The target was the HTH araC/xylS-type domain-containing protein from Intestinibaculum porci.

Target sequence: MVTKFPRQQIDLQEKQKSYTDLAIRYIEANYSQPINISSIANALHIERTYLYRLFKERTGMLPKDFLITYRLKRSCSLLTETTQPIKVIALSVGYEDALYFSRLFKHTYHCTPTQYRQSHQLIISS

Starting nanobody, numbered sequentially along the chain: QVQLVESGGGLVQAEGSLRLSCLVSGDTSGAIYLGWYRQAPGKQREFVARIYPAGNTKYADSVRGRFTISKDNSKKTLYLQMGSLQPEDTAVYYCRLEGLRTYWGQGTQVTVSS

Predicted starting complex, target first:
């Protein structure tokens, strides 16, 4: 007979942690593609509402916000490490609409992608 | 994996100056801002200043004109130059990096004597 803690409750907590980790890994592997919460939920074989709640509880972020933040983080590396046009960078991180990408970027970083690149071309982080 | 280590705190007389440093290590790519917060005894932690990657800054009203935030990317160091210090500036000062995750330093004590 197992201990005084119900095995069922422990298994649920492990499963919820696993789903969150899998969702994050899915985003990190697929961020450049047109994914959404439905894509993630379907891949994990769980309901969208459950994924939304679980992800928010464990990460403090909505899945959509995590995806946006992750894509913008990846774009920062491309902006400073390459000379690729802004449109190419936007596509590389999952945005077909470069104007939309630029607006998201400016909202987050308080400068345009072009301004970000120009201000960091002289910064060596090695 | 980011680490933030503050230094430069101490005891200073009113109207004096002090420069805080925050050494940043690890991968900071994509960071949204670096900033300073402070917490006086019995009070909530409050915003002091932040700097965005392009150099834009924001300050709490209580420190505007007296404090200057800056960064030296070659030294991987965030600075807070504090001037015209008053006893009410006494607090533990924390370095913060905001991004996909939030990172805090352990804090450095600043005490301003009257």
């Amino acid at each position: 007979m197992v201990t005084k803690f119900p095995r069922q409750q422990i298994d649920l907590q492990e499963k919820q942690k696993s789903y969150t980790d899998l969702a994050i890994r899915y985003i990190e592997a697929n961020y450049s593609q047109p994914i959404n919460i439905s894509s993630i939920a379907n891949a994990l074989h769980i309901e969208r509402t459950y994924l939304y709640r679980l992800f928010k509880e464990r990460t403090g972020m909505l899945p959509k916000d995590f995806l946006i933040t992750y894509r913008l983080k990846r774009s920062c590396s491309l902006l400073t490490e390459t000379t690729q046009p802004i449109k190419v960078i936007a596509l590389s991180v999952g945005y077909e609409d470069a104007l939309y990408f630029s607006r998201l970027f400016k909202h987050t970083y308080h400068c345009t992608p072009t301004q970000y690149r120009q201000s960091h071309q002289l910064i060596i982080s090695s | 994996q980011v680490q933030l280590v503050e230094s430069g705190g101490g005891l200073v007389q009113a109207e004096g100056s002090l420069r805080l440093s925050c050494l940043v290590s690890g991968d900071t790519s994509g960071a949204i801002y670096l900033g300073w917060y402070r917490q006086a005894p019995g009070k909530q932690r409050e915003f002091v200043a932040r700097i965005y990657p392009a150099g834009n800054t924001k300050y709490a009203d209580s420190v505007r004109g007296r404090f200057t935030i800056s960064k030296d990317n070659s030294k991987k160091t965030l600075y807070l130059q504090m001037g015209s210090l008053q006893p009410e500036d006494t607090a533990v000062y924390y370095c913060r990096l905001e991004g996909l995750r939030t990172y805090w330093g352990q804090g450095t004590q600043v005490t301003v004597s009257s």

All structures and binding changes described here were computed from predicted interfaces rather than measured.

The first candidate, D27L in the binder's CDR1, likely disfavored complex formation. D27 had only grazed the target's K73, and the leucine version could not be placed reliably. An acidic side chain can attract a lysine even without close contact, so losing the charge may have mattered. The starting design remained the incumbent.

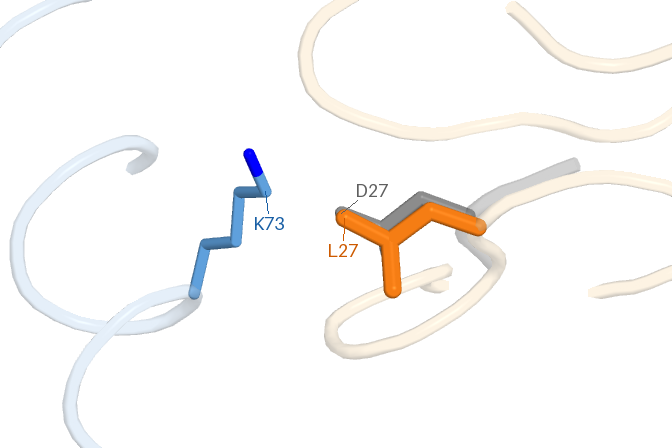
D27L beside target K73, with the old side chain in gray, the new one in orange and the target in blue. Only one of the repeated predictions is pictured each time, with dashes for its possible hydrogen bonds; the text follows the consensus of the predictions, so the two can differ.

A31L, also in CDR1, was predicted to reduce affinity sharply compared with the incumbent. The alanine had made only glancing contact with target Y109, and the leucine variant yielded no dependable structure. There may have been too little room for a larger side chain, though the contacts did not establish that.

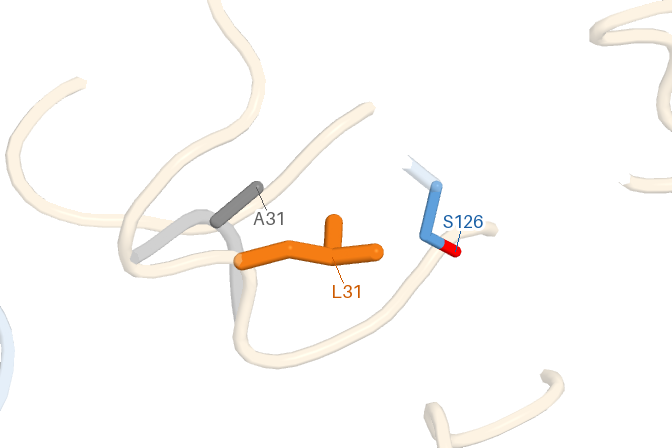
A31L, shown with target S126.

In CDR3, G99D was modelled as an affinity-enhancing change. Where the glycine had merely brushed target T69, the aspartate formed a salt bridge with K73 on a target helix, and the binder's neighboring L100 gained contact with the same lysine. Lysine offers both a charged tip and a hydrocarbon stem, so an acid next to a leucine plausibly suited both parts. G99D was carried forward.

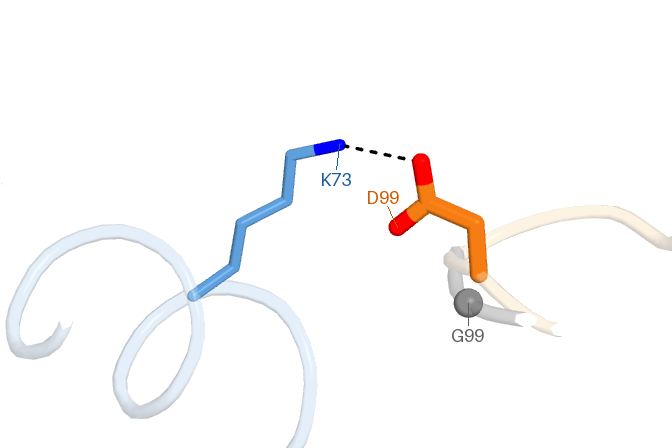
G99D, shown with target K73.

N56Y, in CDR2, likely favored complex formation by a wide margin. The asparagine had hydrogen-bonded to the backbone of H110, in a target loop, whereas the tyrosine rested against that histidine. A broad aromatic ring may have gained more by burying surface than the amide had from a bond for which water competes. The incumbent now carried N56Y/G99D.

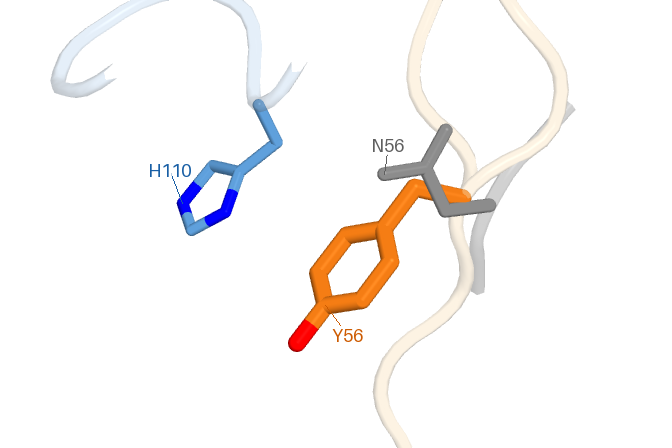
N56Y alongside target H110.

Against this incumbent, Y52S was predicted to weaken binding greatly. The binder's Y52, another CDR2 residue, had lain against target Y109 and H110, and with serine there the binding geometry became uncertain. Serine keeps a hydroxyl but has no ring, which suggested that the tyrosine's broad surface was what counted. The tyrosine stayed.

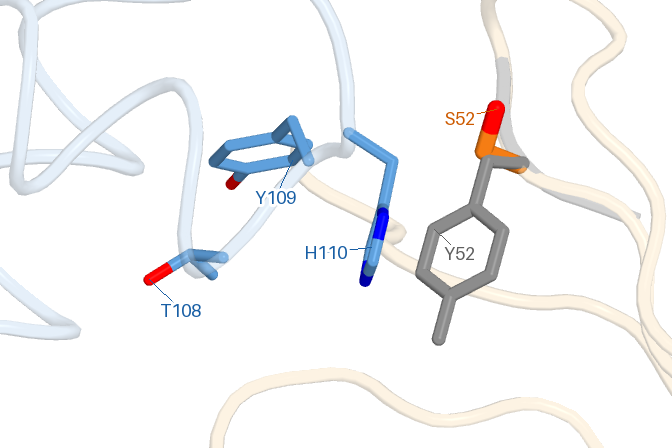
Y52S laid onto the earlier design's pose, with target T108, Y109 and H110.

One position along, P53V came out as a strongly affinity-reducing change in the model. The proline had nestled against two target tyrosines, Y109 and Y116, while valine reached only Y116. Proline rings sit well against aromatic faces and also restrain the backbone, so the mutation may have cost CDR2 some of its shape as well as a contact.

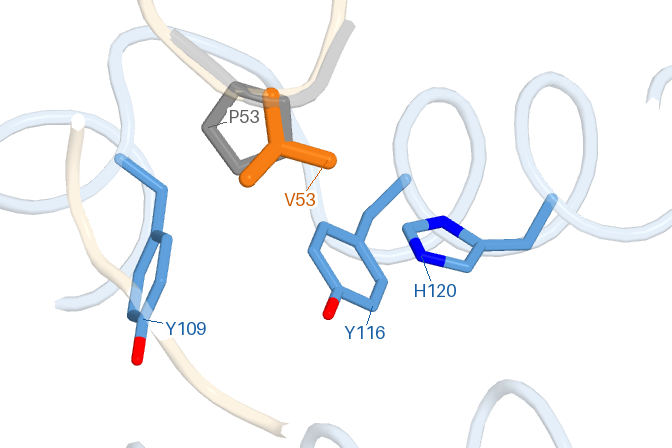
P53V among target Y109, Y116 and H120.

The double mutation I32L/L100F likely made complex formation much less favorable. In CDR1, L32 touched target T108 and Y109, as the isoleucine had. In CDR3, F100 kept the leucine's contacts with target F66, T69 and K73 but lost Y70. Backbone hydrogen bonds changed too: binder G30 gained one to target Y116, and binder S29 lost its bond to target K73. Both mutations preserved hydrophobic character, which pointed to shape as the problem, but neither could be blamed individually.

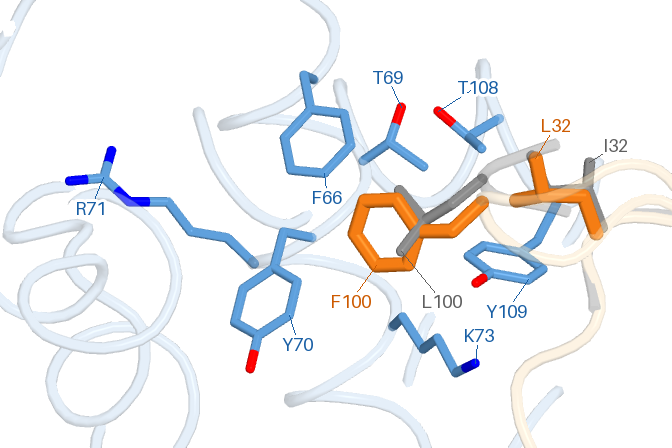
I32L/L100F with target residues including F66, T69, Y70, K73, T108 and Y109.

I32A/P53L was predicted to lower affinity far below the incumbent's. Binder I32 had leaned on target T108 and Y109, and binder P53 on target Y109 and Y116. Neither replacement could be positioned with confidence. Shrinking one partner of the target's Y109 while enlarging another may have spoiled the fit around it, although the two effects could not be separated.

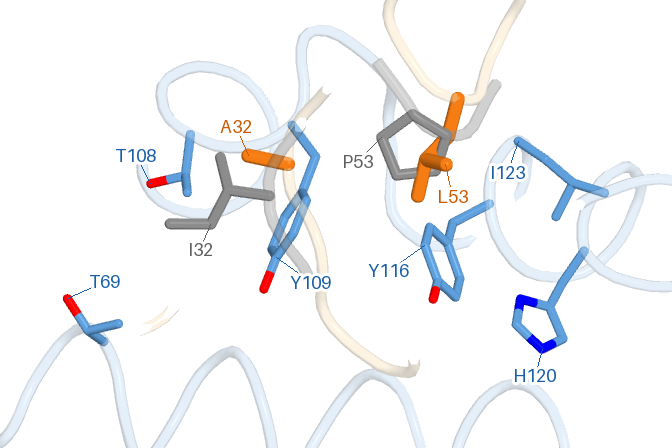
I32A/P53L with target residues including T108, Y109 and Y116.

Back in CDR1, G30V was computed to be a strongly affinity-reducing mutation. The glycine's backbone had hydrogen-bonded to target Y109. Valine instead touched target K73 and C76, the binder shifted, and its S29 lost the backbone bond to K73. Glycine fits tight spaces and adopts backbone angles that a branched residue resists, and either property could have been needed here.

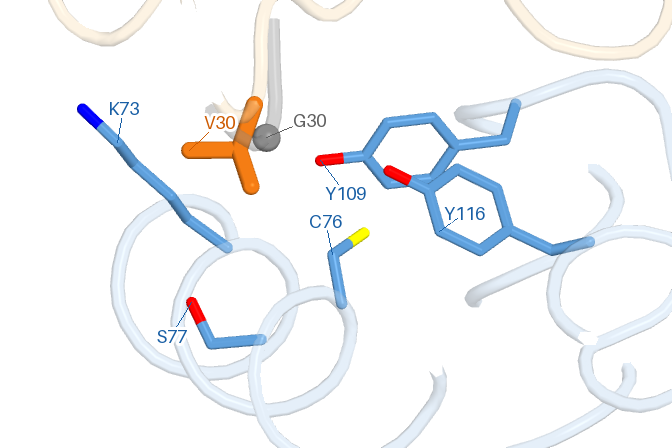
G30V with target K73, C76, S77, Y109 and Y116.

At the same position, G30F likely disfavored complex formation. Phenylalanine kept the backbone bond to target Y109 and reached target K73, C76, S77 and L122. The binder shifted again, bringing its V24 against target I124 and its A31 and L34 against target I123, while its S29 lost the bond to target K73. The retained bond and added contacts may explain why the predicted penalty was milder than valine's, but glycine still fared better and was kept.

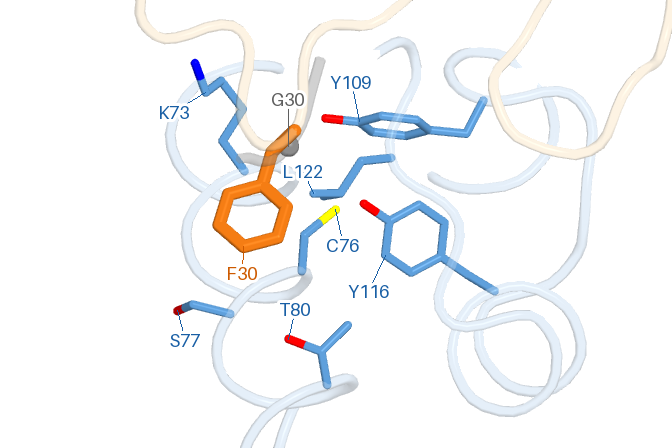
G30F with target residues including K73, C76, S77, Y109 and L122.

A54F, in CDR2, was predicted to cut affinity steeply relative to the incumbent. The alanine had sat against C111 in the target's loop. Phenylalanine held that contact and extended to target Q115 and S119, so the contacts alone did not explain the loss. Perhaps the site could take a bulky ring only with strain.

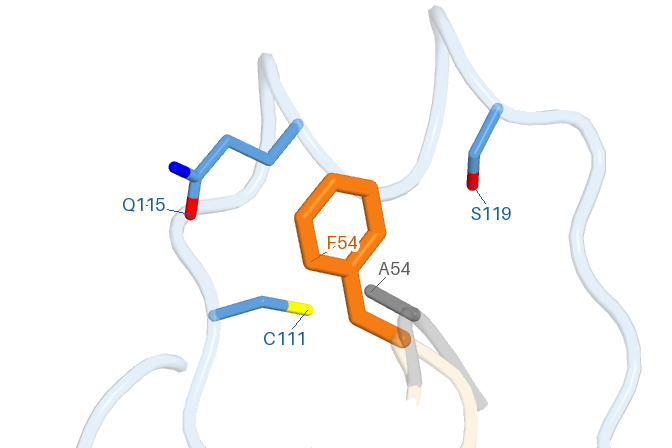
A54F alongside target C111, Q115 and S119.

The next candidate, Y52L/D99W, was modelled as a heavily affinity-reducing change. It removed both the aromatic ring that had met target Y109 and H110 and the acid that had paired with target K73, and no trustworthy arrangement emerged for the new residues. Leucine lacks a flat face and tryptophan cannot form a salt bridge, so either mutation, or both, could have been responsible.

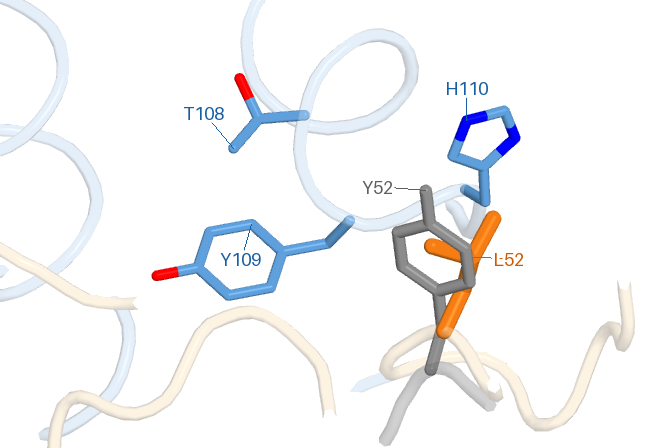
Y52L laid onto the earlier design's pose, with target T108, Y109 and H110.

I32W, in CDR1, likely worked strongly against complex formation. Tryptophan retained the isoleucine's contacts with target T108 and Y109 and added target T69, leaving no obvious missing interaction to account for the result. Because this mutation came alone, it suggested that the position preferred a compact hydrophobic side chain to a large ring.

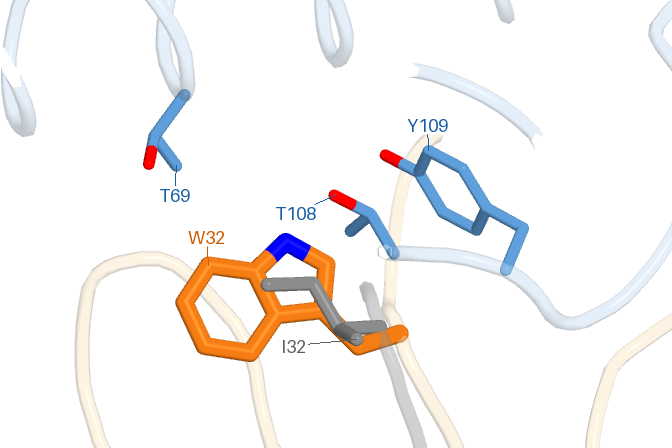
I32W among target T69, T108 and Y109.

T28I/S29M, a pair of CDR1 mutations, was predicted to enhance affinity over the incumbent. Position 28 made no consistent contact with the target as either threonine or isoleucine. M29 preserved the serine's backbone hydrogen bond to target K73 and also settled against S77 and T80, farther along the target helix. A long, flexible side chain could plausibly cover that surface without displacing the backbone, but neither mutation was tried alone, so the credit belonged to the pair. Both joined N56Y/G99D in the incumbent.

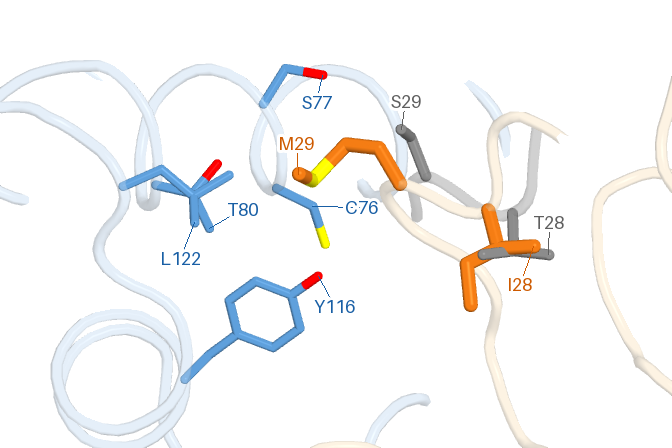
T28I/S29M with target C76, S77, T80, Y116 and L122.

In CDR3, L100I was computed to be a roughly affinity-neutral change. Isoleucine maintained the leucine's contacts with target F66, T69 and Y70, though not with K73. This largely aromatic patch seemed to accept either of the two equally sized aliphatic residues. With no clear gain, the incumbent kept its leucine.

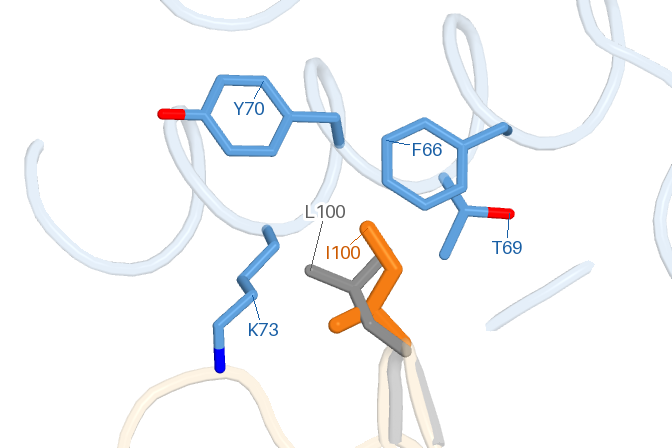
L100I among target F66, T69, Y70 and K73.

G30N/A54T likely disfavored complex formation to a large degree. In CDR1, the backbone hydrogen bond from position 30 switched from target Y109 to target K73, while binder M29 lost both its own bond to K73 and its contact with target T80. In CDR2, T54 touched target C111 just as the alanine had. The disturbance echoed the earlier replacements of binder G30, although the threonine could also have contributed.

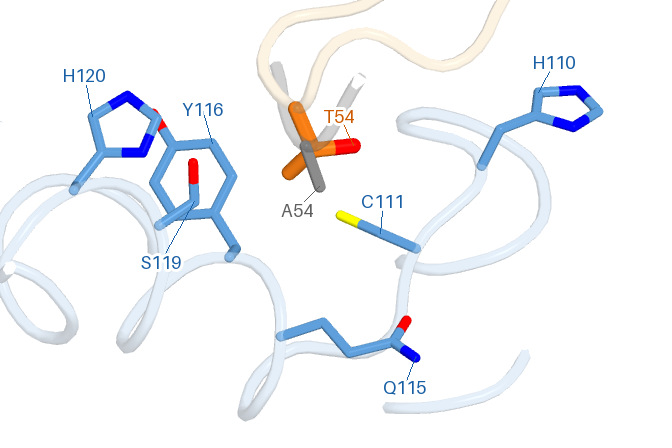
A54T with target residues including H110, C111, Q115 and Y116.

I32K/L100A was predicted to bind far more weakly than the incumbent. Binder I32 had covered target T108 and Y109, and binder L100 had spanned target F66, T69, Y70 and K73. The model gave no reliable placement for either substitute. Putting a charge into one hydrophobic contact while trimming another to a methyl group probably removed much of their support, though each mutation's share was unknown.

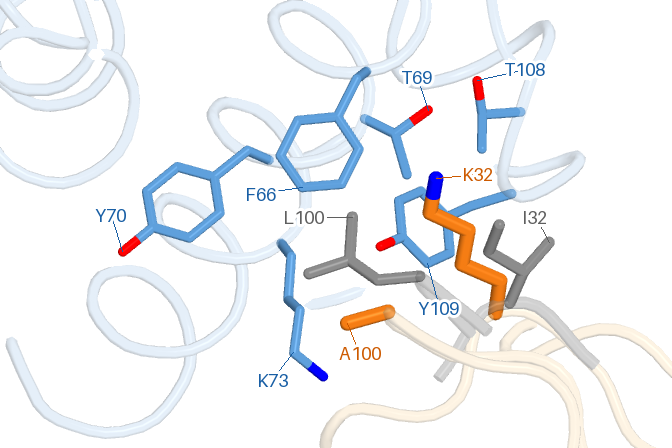
I32K/L100A laid onto the earlier design's pose, with target F66, T69, Y70, K73, T108 and Y109.

The best design overall carried T28I/S29M/N56Y/G99D. It was predicted to bind far better than the starting nanobody, and its interface was modelled with confidence.

Final sequence: QVQLVESGGGLVQAEGSLRLSCLVSGDIMGAIYLGWYRQAPGKQREFVARIYPAGYTKYADSVRGRFTISKDNSKKTLYLQMGSLQPEDTAVYYCRLEDLRTYWGQGTQVTVSS

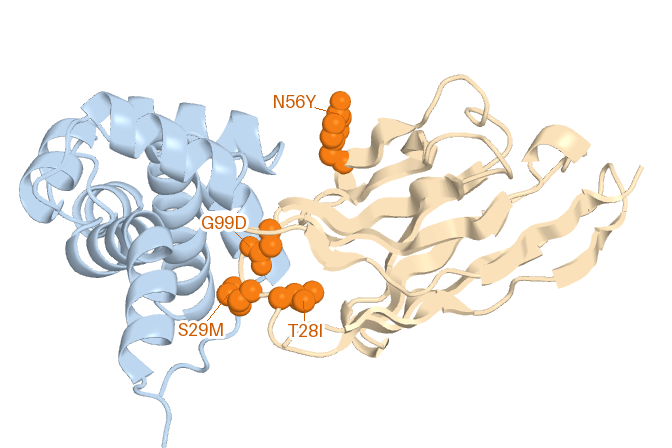
The whole final complex, with the target in pale blue, the binder in pale orange and the T28I/S29M/N56Y/G99D side chains as orange spheres.

Taken together, the predictions favored a binder that engaged two areas of this target. Along the target's helical stretch from F66 to T80, they preferred an acid at binder position 99 to pair with target K73, and a medium-sized aliphatic residue, leucine or isoleucine, at binder position 100 to meet target F66, T69 and Y70. They also favored the binder's I28/M29 pair, in which the methionine reached target S77 and T80 while its backbone stayed bonded to K73.

Around the target's T108 to C111 and Y116, the predictions favored tyrosines at binder positions 52 and 56, both against target H110. The remaining binder residues there did best when compact: glycine at 30 with its backbone bond to target Y109, isoleucine at 32 and proline at 53 against that same tyrosine, and alanine at 54 against target C111.

The changes to avoid, by these predictions, were replacing binder G30 or P53, stripping the ring from binder Y52, swapping binder D27 for leucine, and adding bulk at binder positions 31, 32 or 54. Larger side chains repeatedly touched more of the target and still fared worse, so the predictions favored extra contact only where its shape and chemistry suited the existing fit.